# Nanobody variants against flagellar protein FliT

FliT is a small bacterial protein that acts as a chaperone in flagellar assembly. The site considered here lay across its helices, where small, uncharged side chains sat among charged ones.

Target sequence: MERERQQQQLYALVKEMNEALDRKRWRRLPGLHQQVMRVFHDYAAWETDATALREVKDTLHAAFEVLIARRTQRAEELKARMDQHQQNQEGMLAYSMVNLISEKA

Starting nanobody sequence: ELQLVESGGGLVQAGGSLTVSCAASGFTFSGEVLHWSRQAPGKERELVATIIGDKLLLYADTVKGRFTISRDNAKNTLYLQMNSLKPEDTAMYYCARFEPYSRGKHYWGQGTQVTVSG

The two are predicted to dock like this:
């Protein structure tokens, strides 16, 4: 019950990050990422089933890599549109989010 | 050898439904990141739906609530159920496996054409 509730909470936050990417709400991503990490920390502190913990860790890792790949493609698209013009501040924030996501590598 | 083969595409009227399938061989579905993407003429390829394991589903906003990604591990087959189809959904639909641990490499099928007439 508590295991499933916290896992569902984690995955709901990842879904919000995905929606933020679709809706170009880049400023929400650092806060959402922080919430994911906080909820995961709380979950990992009490989870004693190593298989369950590994599944959650692997799923979150895969999800962040998908989000990074989507963000990187979007940043490249924005850079291409800016080839005749100055840098876009929203694009720079998206680039910063990719760096934040990958800091655990 | 890894292969992804899409099928089930065709012509459908606006408002209709269609399911496309992707048969996979050469890898085990467990723990995989699988997705459907689409490309309309003159447009960039768009990620439509992603399934990570059996529990995390991610959708593009443009298809949310209308499309459902699913997998059958016993048949090694990925599905995309498309409801309430619009002419804007007309595209070549590609099944893909995303390799996050291998620097994000994608493995693509050859695609199946979906055409929605309005």
């Amino acid at each position: 019950m508590e295991r499933e509730r916290q896992q569902q909470q984690l995955y709901a936050l990842v879904k919000e990050m995905n929606e933020a990417l679709d809706r170009k709400r880049w400023r929400r991503l650092p806060g959402l990422h922080q919430q994911v990490m906080r909820v995961f920390h709380d979950y990992a502190a009490w989870e004693t089933d190593a298989t369950a913990l590994r599944e959650v860790k692997d799923t979150l890792h895969a999800a962040f890599e998908v989000l990074i790949a989507r963000r990187t493609q979007r940043a490249e698209e924005l850079k291409a549109r800016m080839d005749q013009h100055q840098q876009n501040q929203e694009g720079m924030l998206a680039y910063s989010m990719v760096n934040l996501i990958s800091e655990k590598a | 050898e890894l292969q992804l083969v899409e099928s089930g595409g065709g012509l459908v009227q606006a408002g209709g439904s269609l399911t496309v399938s992707c048969a996979a061989s050469g890898f085990t579905f467990s723990g995989e990141v699988l997705h459907w993407s689409r490309q309309a003429p003159g447009k960039e390829r768009e990620l439509v739906a992603t399934i990570i394991g059996d529990k995390l589903l991610l959708y593009a906003d443009t298809v949310k609530g209308r499309f459902t990604i699913s997998r059958d591990n016993a048949k090694n087959t990925l599905y995309l159920q498309m409801n309430s189809l619009k002419p804007e959904d007309t595209a070549m639909y590609y099944c893909a496996r995303f390799e996050p641990y291998s620097r994000g490499k994608h493995y693509w099928g050859q695609g199946t054409q979906v055409t929605v007439s309005g």

All structures and outcomes described here were predicted by a model, and none was measured. Numbering is sequential along each chain and follows no antibody scheme. Each round altered the template, meaning the best design so far, and changes were carried forward only where stated.

## Round 1: p.Glu99Asp

Carrying p.Glu99Asp, the modelled complex appeared more stable than the starting one, and the variant became the template. Neither acid at this CDR3 position touched FliT consistently, so contacts did not explain the gain.

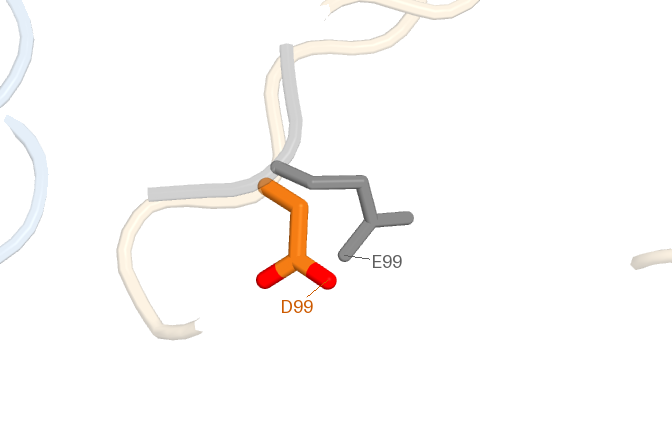
Binder p.Glu99Asp, old side chain gray and new orange, with no target residue (blue elsewhere) near enough to draw. The close-ups each come from a single predicted structure, whose polar contacts are dashed; the text counts only contacts that most of the models share.

## Round 2: p.Leu57Glu + p.Phe98Tyr

Predicted binding strength for p.Leu57Glu + p.Phe98Tyr was lower than for the template. CDR2 position 57 only grazed FliT Lys15 with either residue. In CDR3, phenylalanine had rested against FliT Glu65, Val66 and Ala69, whereas tyrosine kept only Glu65. The hydroxyl may have suited this largely apolar patch poorly, but neither change was isolated.

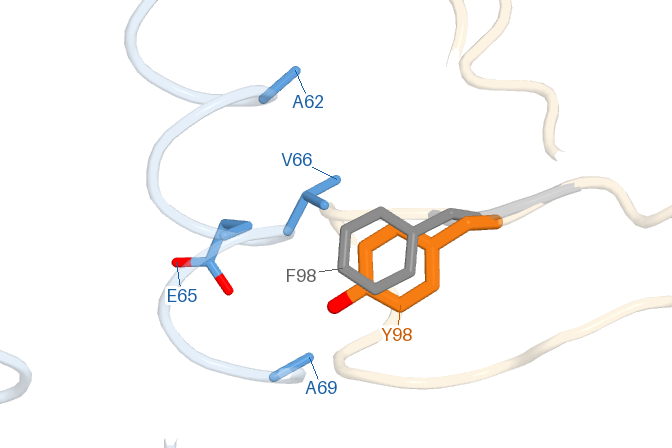
Binder p.Phe98Tyr beside FliT Glu65, Val66 and Ala69.

## Round 3: p.Leu58Tyr

With p.Leu58Tyr, computed affinity worsened greatly. This CDR2 leucine had lain against FliT Lys15 and Asn18, and the variant could not be placed reliably. The ring was perhaps too bulky to fit against the helix.

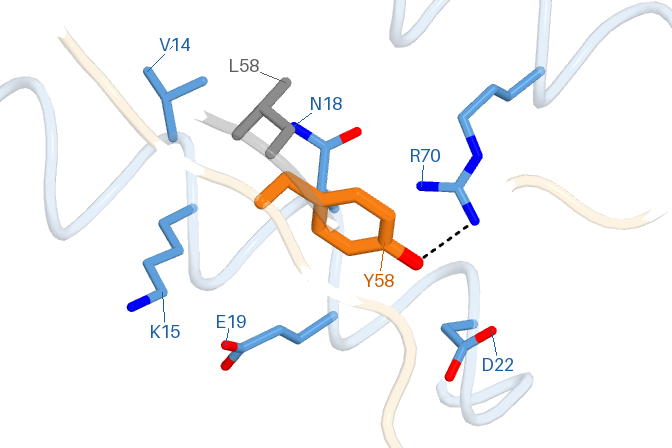
Binder p.Leu58Tyr near FliT Val14, Lys15 and Asn18.

## Round 4: p.Tyr59Gly

The predicted effect of p.Tyr59Gly on binding was strongly unfavorable. The backbone hydrogen bond to FliT Asn18 survived, leaving the loss unexplained by contacts. Tyrosine may have supported the shape of CDR2.

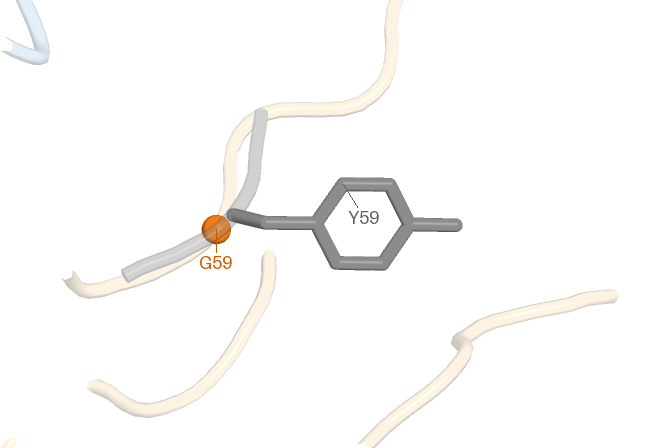
Binder p.Tyr59Gly, with no target residue close enough to draw.

## Round 5: p.Ile52Asn

As a result of p.Ile52Asn, expected affinity decreased sharply. The CDR2 isoleucine had covered FliT Thr59, Ala62 and Ala63, while asparagine yielded no dependable complex. A polar amide was probably a poor partner for these methyl groups.

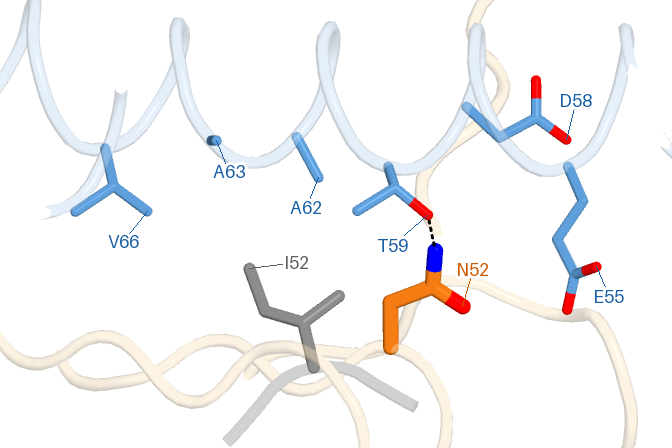
Binder p.Ile52Asn with FliT Thr59, Ala62 and Ala63.

## Round 6: p.Val33Trp

With p.Val33Trp, the modelled complex appeared far less stable than the template's. The CDR1 valine had just brushed FliT Ala62 and Val66, and the variant's placement was uncertain. Tryptophan likely needed more room than the gap offered.

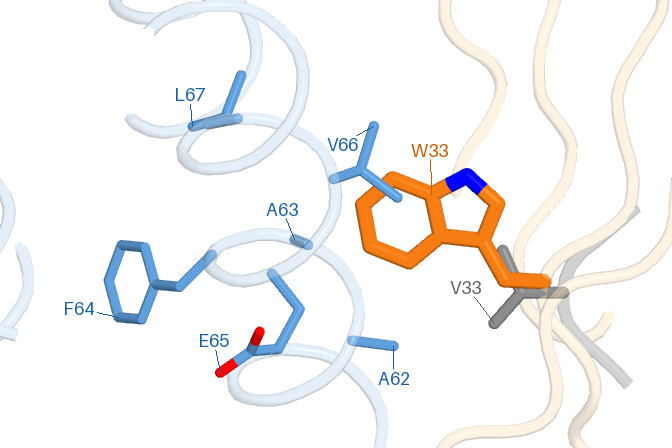
Binder p.Val33Trp overlaid on the template's pose, near FliT Ala62 and Val66.

## Round 7: p.Leu58Ile

Predicted binding was weaker for p.Leu58Ile than for the template. Isoleucine still met FliT Asn18 but no longer Lys15. Binder Lys55 also left FliT Tyr11, and binder Tyr59 lost its backbone bond to Asn18. Branching nearer the backbone may have displaced CDR2, although side-chain size was unchanged.

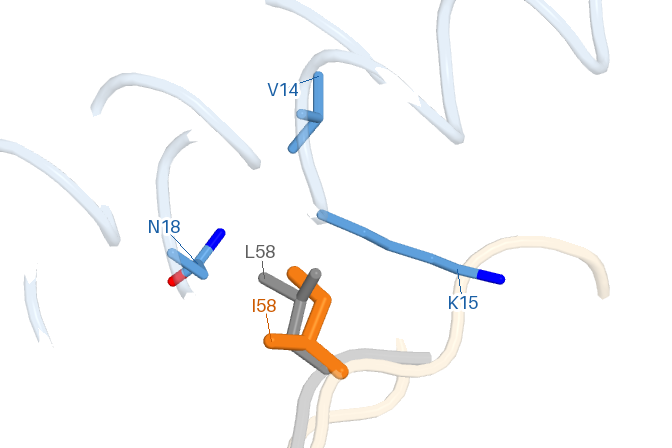
Binder p.Leu58Ile beside FliT Val14, Lys15 and Asn18.

## Round 8: p.Lys55His + p.Leu57Met

After p.Lys55His + p.Leu57Met, both in CDR2, computed affinity worsened. Lysine had hydrogen-bonded to FliT Gln7 and leaned on Tyr11, and the shorter histidine held neither. Methionine, like leucine, only skimmed FliT Lys15. Lost reach at position 55 was a plausible cause, though the changes were not separated.

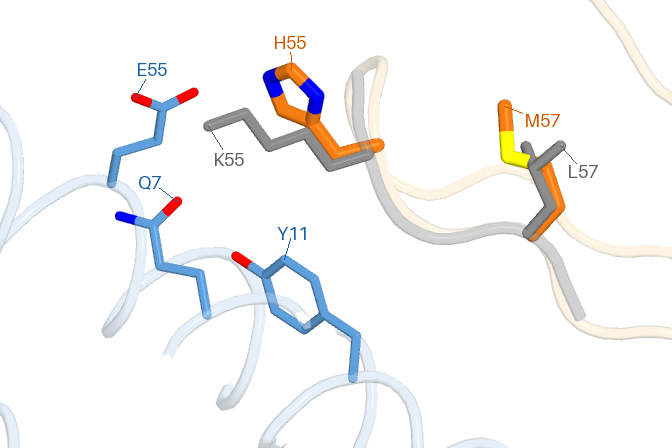
Binder p.Lys55His + p.Leu57Met with FliT Gln7, Tyr11 and Glu55.

## Round 9: p.Phe98Leu

The change p.Phe98Leu was predicted to be unfavorable for binding. Leucine retained FliT Glu65 but gave up Val66 and Ala69, suggesting that the ring's breadth mattered. Binder Thr50 gained contact with Val66, and framework Glu44 lay near the like-charged FliT Glu76 instead of Glu77.

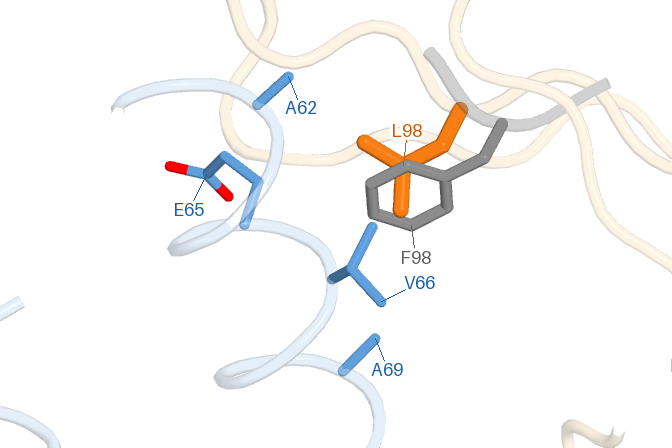
Binder p.Phe98Leu near FliT Glu65, Val66 and Ala69.

## Round 10: p.Val33Tyr

Expected affinity fell steeply as a result of p.Val33Tyr. Tyrosine pressed on FliT Ala62, which valine had only brushed, while binder Phe98 lost FliT Ala69. As with tryptophan, a large ring here seemed to crowd the interface.

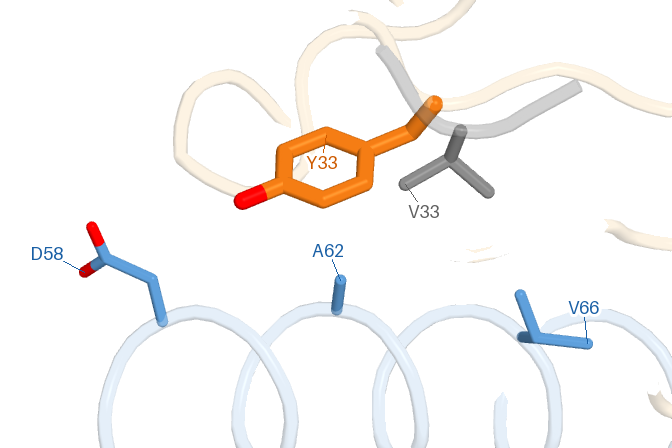
Binder p.Val33Tyr with FliT Asp58, Ala62 and Val66.

## Round 11: p.Gly53Ser + p.His106Thr

Carrying p.Gly53Ser + p.His106Thr, the modelled complex appeared more stable, and both changes entered the template. In CDR2, serine reached FliT Thr59 where glycine had made no lasting contact, and neighbouring Ile52 gained FliT Val66. CDR3 position 106 had no consistent target partner before or after. The contacts pointed to serine filling a small gap, but credit belonged to the pair.

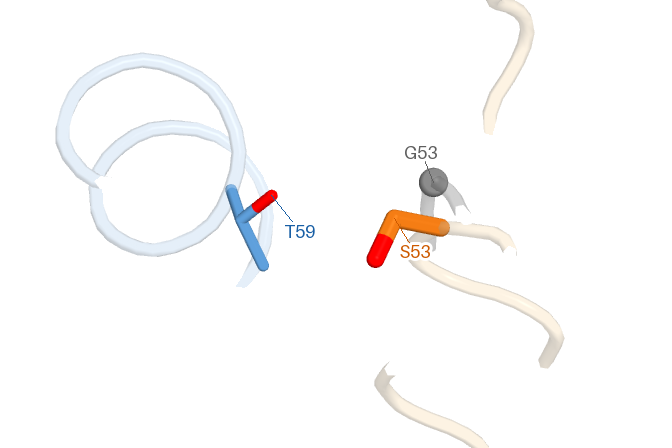
Binder p.Gly53Ser beside FliT Thr59.

## Round 12: p.Tyr59Arg

Predicted binding strength for p.Tyr59Arg was far below the template's. The backbone bond to FliT Asn18 remained, but binder Ile52 lost FliT Val66 and binder Lys55 lost FliT Tyr11. Together with the glycine result, this suggested that the tyrosine ring helped to position CDR2.

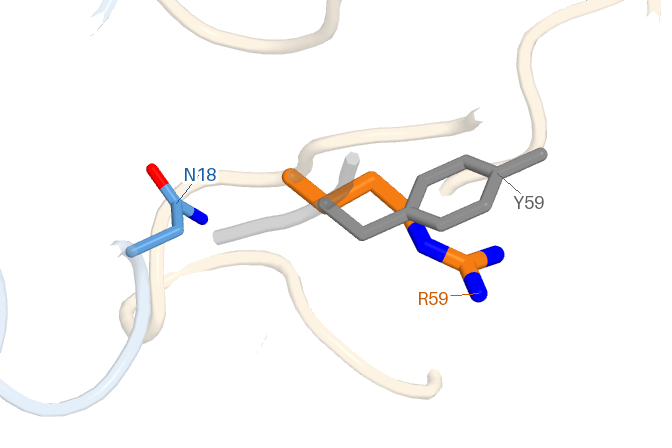
Binder p.Tyr59Arg near FliT Asn18.

## Round 13: p.Phe98Leu + p.Thr106Val

With p.Phe98Leu + p.Thr106Val, computed affinity worsened greatly. Leucine lost FliT Glu65 and Ala69 and kept Val66, which binder Thr50 now also touched. Binder Lys55 lost its salt bridge to FliT Glu55, and binder Pro100 left Glu65. The drop exceeded that for leucine alone, but the template had since changed, so valine's share was uncertain.

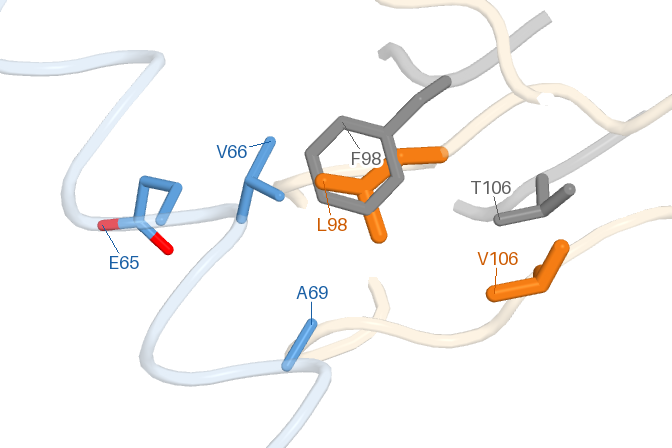
Binder p.Phe98Leu + p.Thr106Val with FliT Glu65, Val66 and Ala69.

## Round 14: p.Leu56Arg

For p.Leu56Arg, the predicted effect on binding was strongly unfavorable. This CDR2 leucine had nestled among FliT Tyr11, Val14, Lys15 and Thr59, and no reliable arrangement emerged with arginine. A long, positive side chain presumably fitted badly in a mostly apolar recess bordered by lysine.

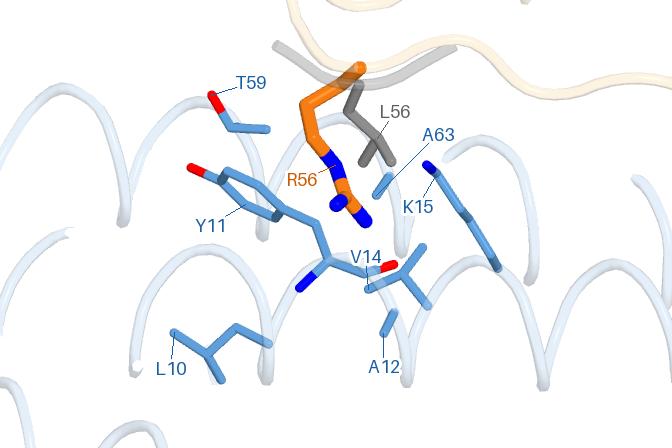
Binder p.Leu56Arg overlaid on the template's pose, among FliT Tyr11, Val14, Lys15 and Thr59.

## Round 15: p.Lys55Phe + p.Phe98His

As a result of p.Lys55Phe + p.Phe98His, expected affinity decreased. Binder Phe55 stayed on FliT Tyr11 but could not form the salt bridge to Glu55. Binder His98, smaller and more polar than phenylalanine, kept FliT Glu65 while losing Val66 and Ala69. Either loss could have outweighed a new hydrogen bond from binder Ser53 to FliT Thr59.

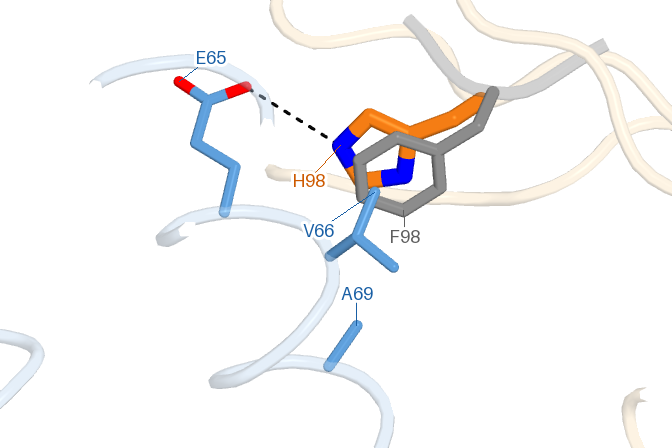
Binder p.Phe98His beside FliT Glu65, Val66 and Ala69.

## Round 16: p.Ser53Leu

With p.Ser53Leu, the modelled complex appeared about as stable as the template's, and serine was retained. Leucine kept FliT Thr59 and added Asp58, but binder Ile52 lost FliT Val66. The gain and loss may have cancelled.

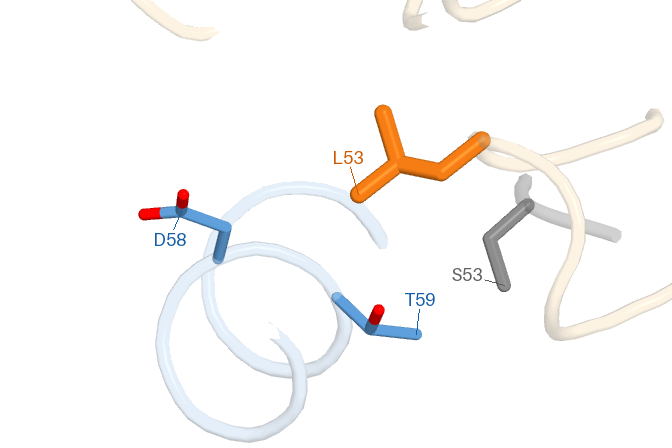
Binder p.Ser53Leu near FliT Asp58 and Thr59.

## Round 17: p.Leu56Ile + p.Tyr101Thr

Predicted binding was weaker for p.Leu56Ile + p.Tyr101Thr than for the template. Isoleucine held FliT Tyr11, Val14 and Thr59 but lost Lys15. In CDR3, threonine lacked tyrosine's hydrogen bond to FliT Asp58 and its contact with His61.

Binder Ile52 also left FliT Thr59 and Val66, which binder Lys55 and Val33 respectively picked up, and the backbone bond to FliT Asn18 disappeared. The interface seemed to have shifted, and either change could have been responsible.

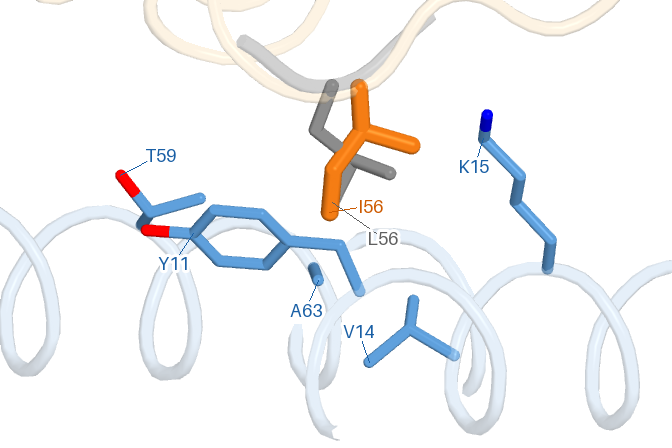
Binder p.Leu56Ile among FliT Tyr11, Val14, Lys15 and Thr59.

## Round 18: p.Leu57Ile

After p.Leu57Ile, computed affinity improved, and the variant became the template. Both residues made only glancing contact with FliT Lys15, but binder Ser53 gained a hydrogen bond to FliT Thr59. Isoleucine favors extended backbones and may have helped indirectly by steadying CDR2.

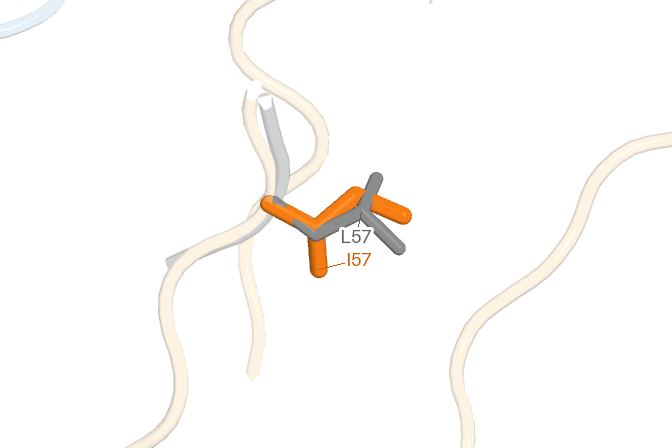
Binder p.Leu57Ile, with no target residue within drawing range.

## Round 19: p.Leu56Tyr

The change p.Leu56Tyr was predicted to be highly unfavorable for binding. Leucine's fit among FliT Tyr11, Val14, Lys15 and Thr59 gave way to an uncertain placement. Like arginine, tyrosine was probably too large and polar for this recess.

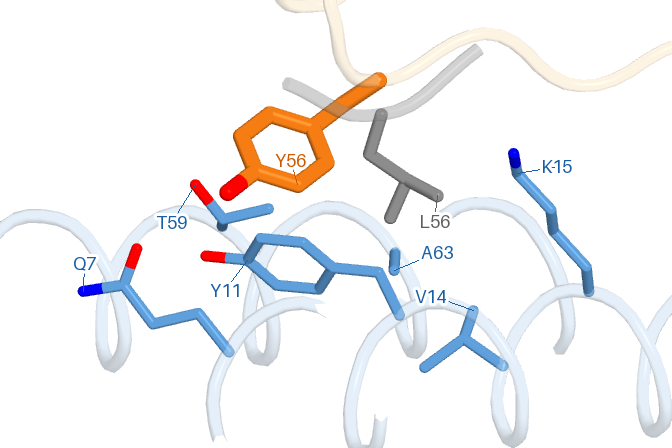
Binder p.Leu56Tyr overlaid on the template's pose, near FliT Tyr11, Val14, Lys15 and Thr59.

## Final design: p.Gly53Ser + p.Leu57Ile + p.Glu99Asp + p.His106Thr

The highest-ranked design came from round 18 and was predicted, with a confidently modelled interface, to bind far better than the start.

Final sequence: ELQLVESGGGLVQAGGSLTVSCAASGFTFSGEVLHWSRQAPGKERELVATIISDKLILYADTVKGRFTISRDNAKNTLYLQMNSLKPEDTAMYYCARFDPYSRGKTYWGQGTQVTVSG

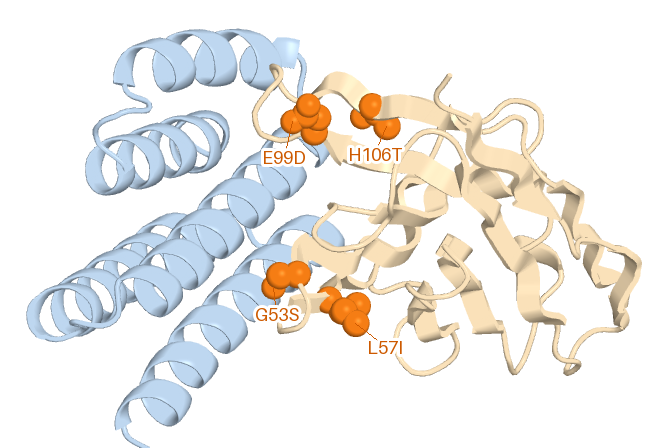
The final complex, with FliT pale blue, the binder pale orange and side chains that differ from the start as orange spheres.

## What the predictions favored against FliT

The predictions favored an interface carried by CDR2 and CDR3. In CDR2, they preferred closely fitted aliphatic side chains: Ile52 on FliT Thr59, Ala62, Ala63 and Val66, Leu56 in the recess by FliT Tyr11 and Val14, and Leu58 against FliT Lys15 and Asn18. In CDR3, they preferred the apolar ring of Phe98 across FliT Glu65, Val66 and Ala69.

Polar contacts surrounded this core. Binder Lys55 reached FliT Gln7 and Glu55, and binder Tyr101 bonded to FliT Asp58, although neither was changed alone. Framework Asp61 and Lys64, never varied, formed salt bridges with FliT Arg23 and Glu19, respectively. Binder Ile57, Tyr59 and Asp99 were favored despite little side-chain contact, possibly for shaping the loops, while position 53 accepted serine or leucine.

The predictions argued against large rings at binder positions 33, 56 and 58, asparagine at 52, arginine at 56, and loss of the ring at 59 or 98. Shape appeared to matter as well as hydrophobicity, since exchanging leucine for isoleucine was favored at position 57 and disfavored at 58.